# Edits to a minibinder against a bacterial ATP-binding protein

The target was an ATP-binding protein from the Terrabacteria group, or possibly one domain of it.

Target sequence: MTTEASRMTRGKGPRVVVVGPCASGKTTLVENLKSVGVDARVSGQEHSAIRNLWQRLEPDVLIALDLDLETLRERRYPTWSAGLYDVQHRRLEEAFEAADVTIDTSETPEEDVLEVALAVIAHYRASSE

Starting binder sequence: QRFLKKLKKKIGKFAKAGKDKTERRPLQEVLSPLLKIVERRAKKGRKASFTFRYGGHRLEFEAEPDDDDQ

Co-folded model of the target and the binder:
Amino acid sequence: MTTEASRMTRGKGPRVVVVGPCASGKTTLVENLKSVGVDARVSGQEHSAIRNLWQRLEPDVLIALDLDLETLRERRYPTWSAGLYDVQHRRLEEAFEAADVTIDTSETPEEDVLEVALAVIAHYRASSE
Amino acid sequence: QRFLKKLKKKIGKFAKAGKDKTERRPLQEVLSPLLKIVERRAKKGRKASFTFRYGGHRLEFEAEPDDDDQ
Repeated sequence: MTTEASRMTRGKGPRVVVVGPCASGKTTLVENLKSVGVDARVSGQEHSAIRNLWQRLEPDVLIALDLDLETLRERRYPTWSAGLYDVQHRRLEEAFEAADVTIDTSETPEEDVLEVALAVIAHYRASSE
Repeated sequence: QRFLKKLKKKIGKFAKAGKDKTERRPLQEVLSPLLKIVERRAKKGRKASFTFRYGGHRLEFEAEPDDDDQ
């Protein structure tokens, strides 16, 4: 079977993988995507010295969420050092370069993050049929 | 709106961008919903910032309210 049907043997729709530093909203976005039927997964890439760990989830669409250090401290970790912030971004370097969309969550509210993600996913979903 | 004018210029340049990792619909079909998000944020006086990768190029989207624009 070498048709579009063979591309759907993995399940319906694209595999979506979300990456980003701590407190970037990865879990919330994935939960929201799952609630509307998207096969979405969080990758723990920000914790991995293996720069391409995210690839093991075999993403069809890669979404990167980013935030500045001030917002990270405000949301979850008031004493997070600049050094730890930089380490996580270094670990995410390859994922950010490969991302189909990168969203600055310091300036983009959660509802708009979801709308952007869905628009990008719909483009891929229509192509995959 | 000044941001939307800049974006339309960039779209013209990327209309012939190469393929990415999947078959795709025309670029305009993905750009219309993204542009609507940017426009709505600007009208509400809120910011939005994201980058979409298409055909090896990065399209940057930014809504920043500006009371002097008509």

All structures were predicted, and effects on binding were computed from them rather than measured.

## Trial 1: I37V

I37V, in the binder's second helix, left predicted affinity about the same. Valine is one carbon shorter than isoleucine but still lay against target E115 and V116, suggesting that the extra carbon mattered little. Binder F52 and Y54 gained contact with target H123 without evident benefit. The starting design remained the incumbent.

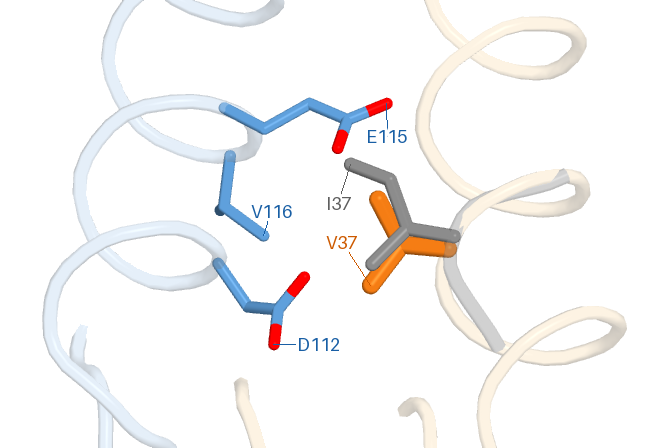
I37V beside target D112, E115 and V116, with the old side chain gray, the new one orange and target residues blue. Here and below, any dashes link polar atoms that lie close in one sampled model; the text goes by what most predictions agree on, which may be fewer bonds.

## Trial 2: K47I and R58Q

The loop edit K47I, paired with R58Q in the second strand, underperformed in silico and was dropped. Binder K47 had rested against target E107, and R58 had hydrogen-bonded to the backbone of target E97. The variant could not be placed reliably. Removing positive charges near acidic residues may have hurt, but the edits were not separated.

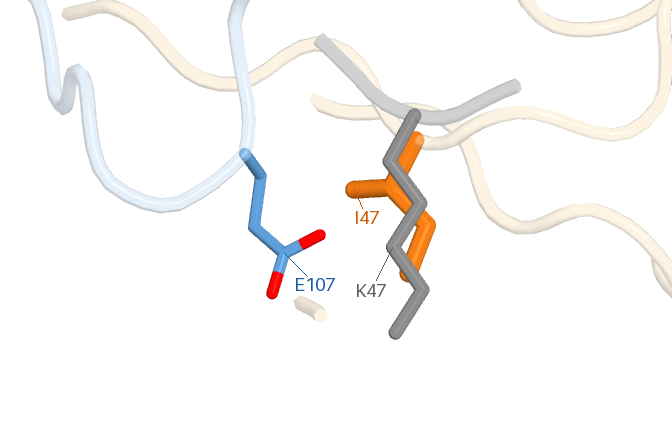
The K47I edit next to target E107.

## Trial 3: L34E and K47L

Computed binding went down with L34E in the second helix and K47L in the loop, and neither was kept. Binder L34 had contacted target V116 and A119, while K47 had met target E107. No dependable binding mode emerged. Burying a glutamate against nonpolar side chains would be costly, although losing the lysine could also have contributed.

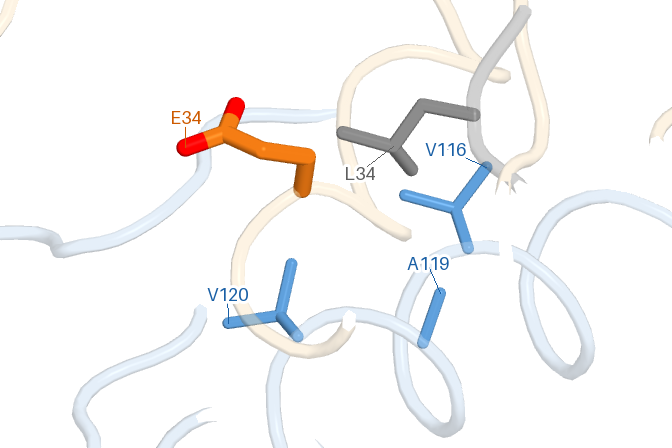
L34E laid onto the earlier design's pose, with target V116, A119 and V120.

## Trial 4: T22R and T51I

Predicted affinity rose with T22R in the second helix and T51I in the first strand. Binder T22 had lacked a consistent partner, whereas the longer, cationic R22 formed a salt bridge with target D100, hydrogen-bonded to the backbone of target D60 and leaned on target Y124.

Binder I51 kept threonine's main-chain hydrogen bond with target T102; both side chains are β-branched and suit strands. Binder Y54 gained contact with target H123, while R58 lost its bond to target E97. The arginine offered a plausible explanation, but neither edit was tested alone. Both entered the incumbent.

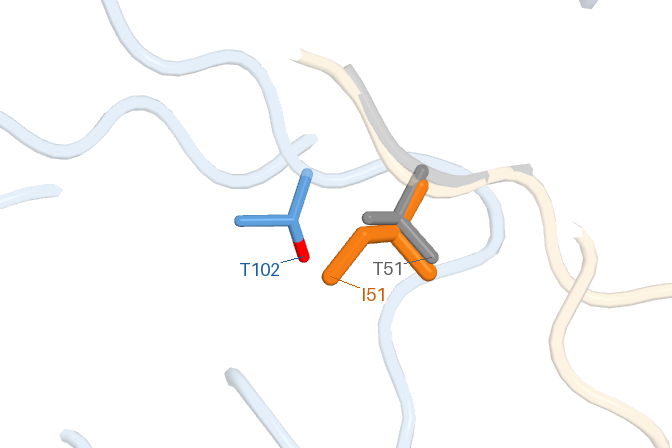
The T51I edit beside target T102.

## Trial 5: R25K and F52Y

R25K in the second helix and F52Y in the first strand were together computed to be unfavorable. Binder R25 had contacted target H123 and shared a main-chain hydrogen bond with it, and F52 had sat against target V120. The variant's placement was uncertain. Tyrosine's hydroxyl may have suited that nonpolar site poorly, or lysine may have replaced arginine inadequately. The incumbent stood.

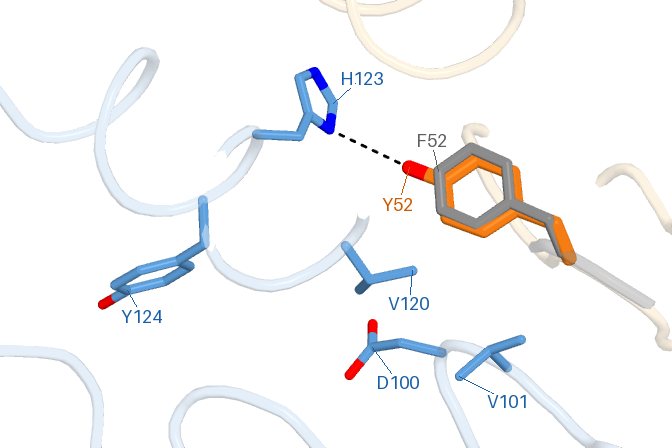
F52Y among target D100, V101, V120, H123 and Y124.

## Trial 6: P26L

P26L, in the second helix, outperformed the incumbent in silico by a wide margin. Proline had only grazed target H123, whereas leucine settled against target A126 and S127 at the end of their helix. Binder R22 gained a hydrogen bond to the backbone of target E129, and R25 stopped packing against target H123.

Leucine probably helped through its longer nonpolar reach, and perhaps by restoring the backbone NH that proline lacks and helices use for hydrogen bonding. The edit was carried forward with T22R and T51I.

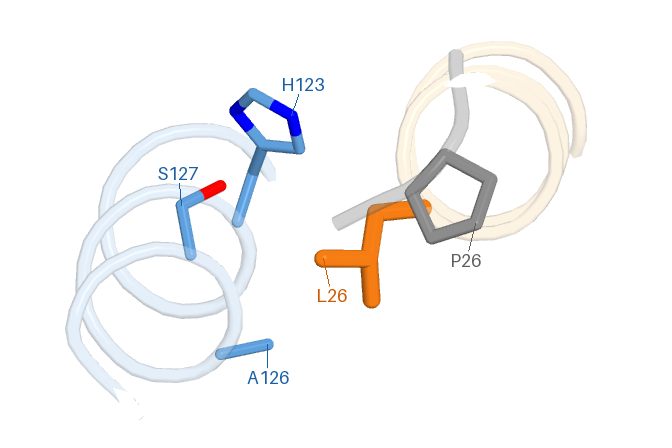
P26L with target H123, A126 and S127.

## Trial 7: Y54F

The modelled interface deteriorated with Y54F in the first strand. Tyrosine had rested on target H123, but phenylalanine scarcely reached it. The missing hydroxyl may have helped position the ring, although no hydrogen bond from it to the target had been seen. Y54 was retained.

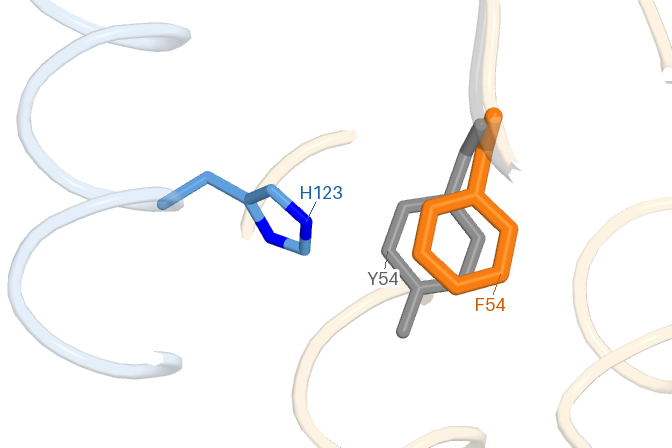
The Y54F edit near target H123.

## Trial 8: L27K

Predicted affinity fell sharply with L27K in the second helix, so L27 stayed. Leucine had only brushed target H123, and lysine found no lasting partner. Neighboring binder L26 shifted from target A126 and S127 to H123, and binder R22 lost its bond to target E129. The leucine may therefore have acted indirectly, by holding this part of the helix in position.

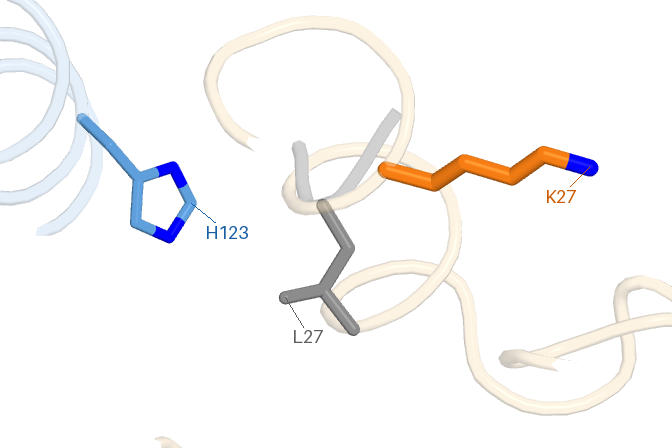
The L27K edit shown with target H123.

## Trial 9: F52Q

F52Q, in the first strand, was computed to be strongly unfavorable and was discarded. Phenylalanine had covered target V120; with glutamine, the binder had no well-defined position on the target. This single edit suggested that the ring was a hydrophobic anchor that a flexible, polar amide could not replace.

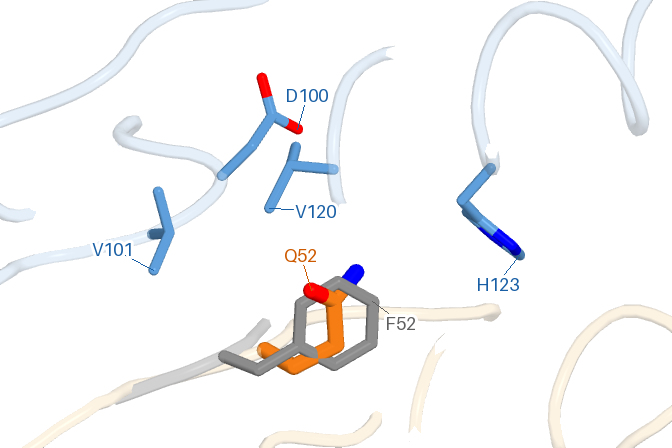
F52Q among target D100, V101, V120 and H123.

## Trial 10: I37V

Repeated on the current incumbent, I37V again made little difference to computed binding and was not adopted. Both side chains contacted target D112, E115 and V116, so the smaller one apparently sufficed. Binder R22 lost its bond to target E129, suggesting that this bond was not decisive.

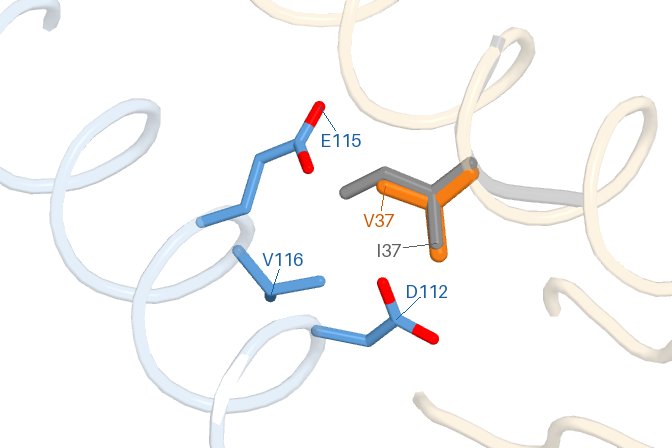
I37V against target D112, E115 and V116.

## Trial 11: P33W and R53L

P33W in the second helix, combined with R53L in the first strand, roughly matched the incumbent in silico. Tryptophan kept proline's contact with target A119, extended to target E115 and L118, and hydrogen-bonded to that glutamate.

Leucine preserved the main-chain bond with target D100 and lay against target A98, A99 and D100, but lost arginine's hydrogen bonds to target T102 and the backbone of target F96 and A99. Binder L26 also left target S127. Gains and losses may have cancelled, and neither edit was kept.

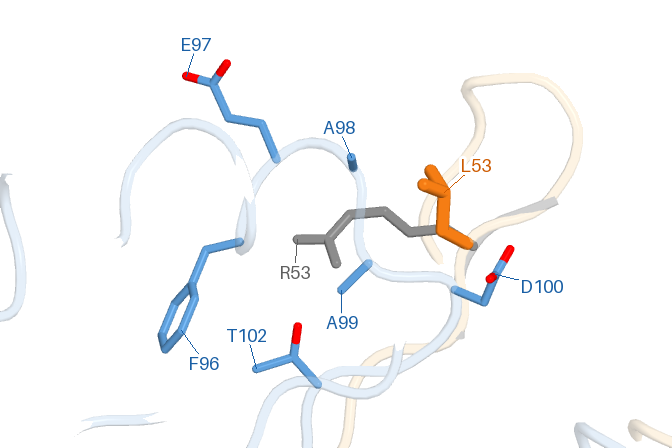
R53L beside target residues F96 to D100 and T102.

## Trial 12: F50I

With F50I in the first strand, computed binding went down. Phenylalanine had spanned target I103 and V116, on a strand and a helix respectively, whereas isoleucine reached only V116 and was probably too short to bridge them. Binder R22, L26 and S49 lost contacts with target E129, S127 and T108, respectively, although binder V30 gained target V120. F50 stayed.

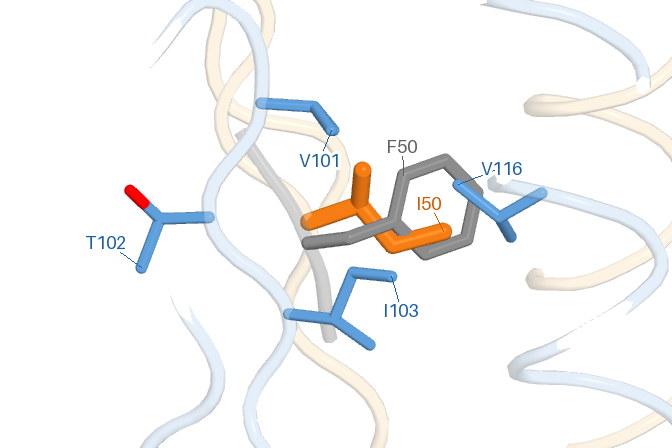
F50I with target V101, T102, I103 and V116.

## Trial 13: V30L and E64S

The modelled interface deteriorated markedly with V30L in the second helix and E64S in a loop. Leucine added target V120 to valine's contacts with target A119 and H123, but binder P33 lost target A119 and R22 lost target E129. Binder position 64 had no regular target partner in either form. The bulkier leucine may have displaced the helix, though an indirect effect of E64S remained possible. Both were dropped.

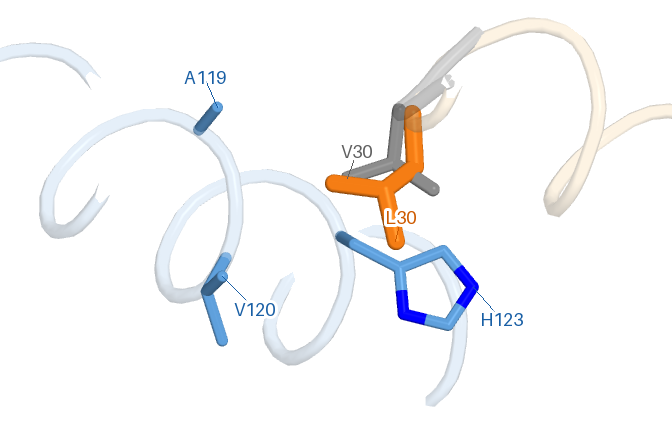
V30L facing target A119, V120 and H123.

## Trial 14: R41Q

Predicted affinity held roughly steady with R41Q in the second helix, and the incumbent was unchanged. Arginine had formed a salt bridge with target D112, touched target P109 and bonded to the backbone of target E107. Glutamine contacted and hydrogen-bonded to target D112 alone, so a neutral polar partner appeared adequate.

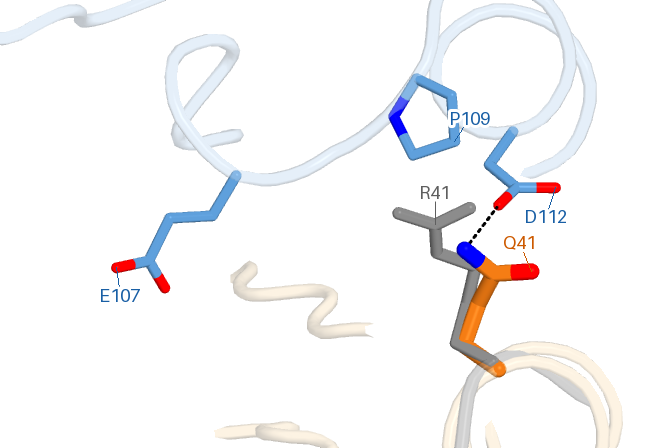
R41Q near target E107, P109 and D112.

## Trial 15: R41Q and F52Q

Together, R41Q and F52Q greatly underperformed in silico and were discarded. The incumbent had engaged target E107, P109 and D112 through R41, and target V120 through F52, but the variant gave no trustworthy complex. The earlier single edits pointed to loss of the aromatic ring as the likely cause.

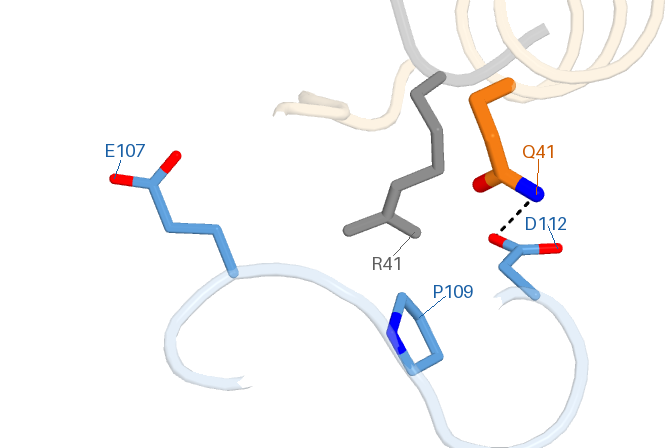
The R41Q edit with target E107, P109 and D112.

## Trial 16: R53L

On its own, R53L sent computed binding steeply down, and R53 was retained. Leucine again kept the main-chain bond with target D100 and contacted target A98 to D100, but could not supply arginine's hydrogen bonds to target F96, A99 and T102. Binder Y54 lost target H123, while R58 regained its bond to target E97.

The target's backbone here seemed to favor a hydrogen-bond donor. Comparison with trial 11 implied that P33W had offset the loss.

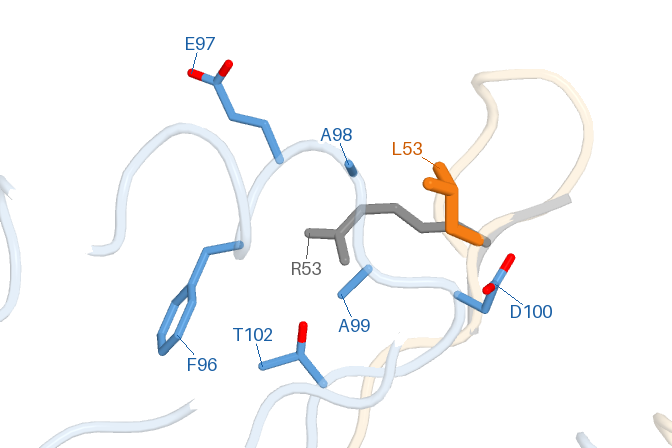
R53L alongside target F96, A99, D100 and T102.

## Trial 17: L34A

L34A, in the second helix, was computed to be highly unfavorable and was not kept. Leucine had pressed against target V116, and the alanine variant could not be positioned with confidence. Since alanine suits helices, the likelier cause was lost nonpolar bulk, either at the interface or within the binder.

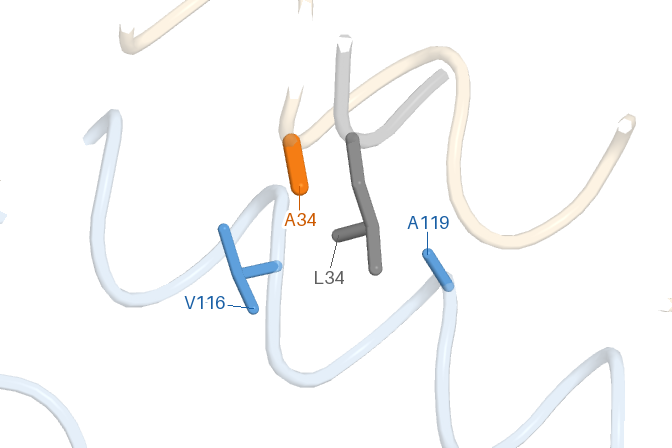
L34A opposite target V116 and A119.

## Trial 18: V30L and F52Q

Predicted affinity fell when V30L was combined with F52Q, leaving the incumbent in place. Leucine again added target V120, while glutamine exchanged the ring's contact with that valine for a hydrogen bond to the backbone of target D100. Binder R22, P33 and R53 lost contacts with target E129, A119 and A99, respectively. The decline was milder than with F52Q alone, perhaps because leucine partly filled the vacated space.

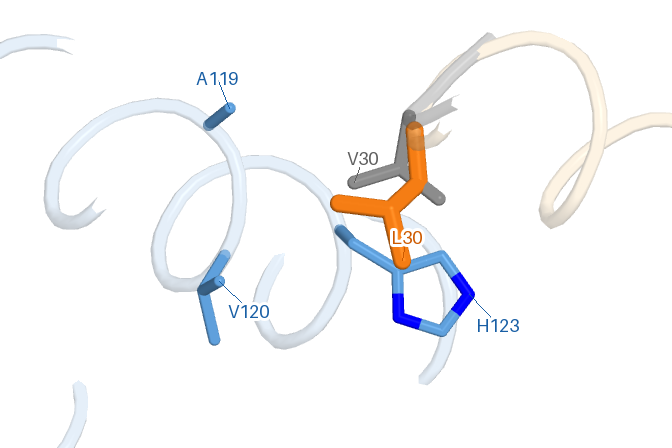
The V30L edit beside target A119, V120 and H123.

## Trial 19: L34I and K47G

With L34I in the second helix and K47G in the loop, the modelled interface deteriorated severely. Isoleucine still met target V116, and glycine replaced lysine's packing against target E107 with a hydrogen bond from its backbone. Binder R22, L26 and I37 lost target E129, S127 and V116, respectively, while binder V30 and F50 gained target V120 and T108. Branching near the helix backbone or a looser loop could have shifted the fit. Neither edit was isolated or kept.

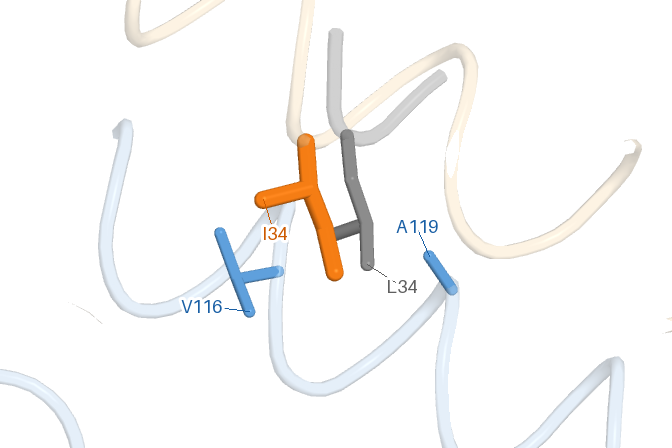
L34I next to target V116 and A119.

## The design with T22R, P26L and T51I

The best design carried T22R, P26L and T51I. It far outperformed the starting design in silico, and its interface was predicted with confidence.

Final binder sequence: QRFLKKLKKKIGKFAKAGKDKRERRLLQEVLSPLLKIVERRAKKGRKASFIFRYGGHRLEFEAEPDDDDQ

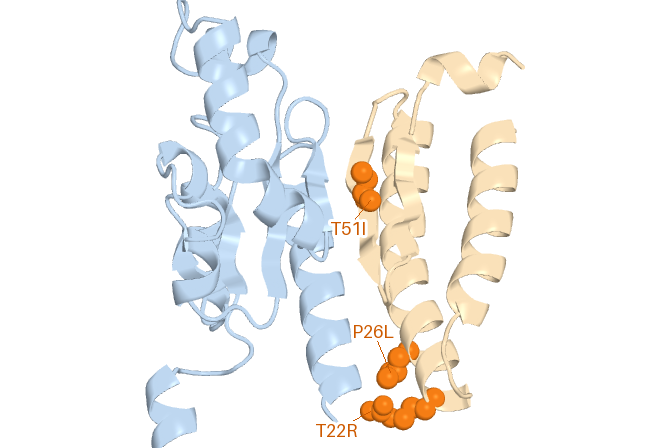
The final complex, with the target pale blue, the binder pale orange and side chains that differ from the start as orange spheres.

The predictions favored a binder that paired a strand with the target's backbone, through binder positions 49, 51 and 53 opposite target D104, T102 and D100, and laid a helix along target D112 to S127. The nonpolar center was best served by leucine at binder position 34 and phenylalanines at 50 and 52, covering target I103, V116 and V120. Leucine at binder position 26, against target A126 and S127, gave the clearest single gain.

Around that center, the models favored arginine at binder position 53 to donate hydrogen bonds and tyrosine at 54 against target H123. Binder R22 and I51 were supported only as a pair. Binder R40 and R41 complemented the acidic patch at target D112 and E115, although glutamine was tolerated at 41, as was valine at 37.

The predictions argued against shrinking binder L34 or F50, or placing glutamine at 52, lysine at 27 or an uncompensated leucine at 53. Edits at binder V30 and K47 were disfavored only in combinations, so the case for preserving them was less certain.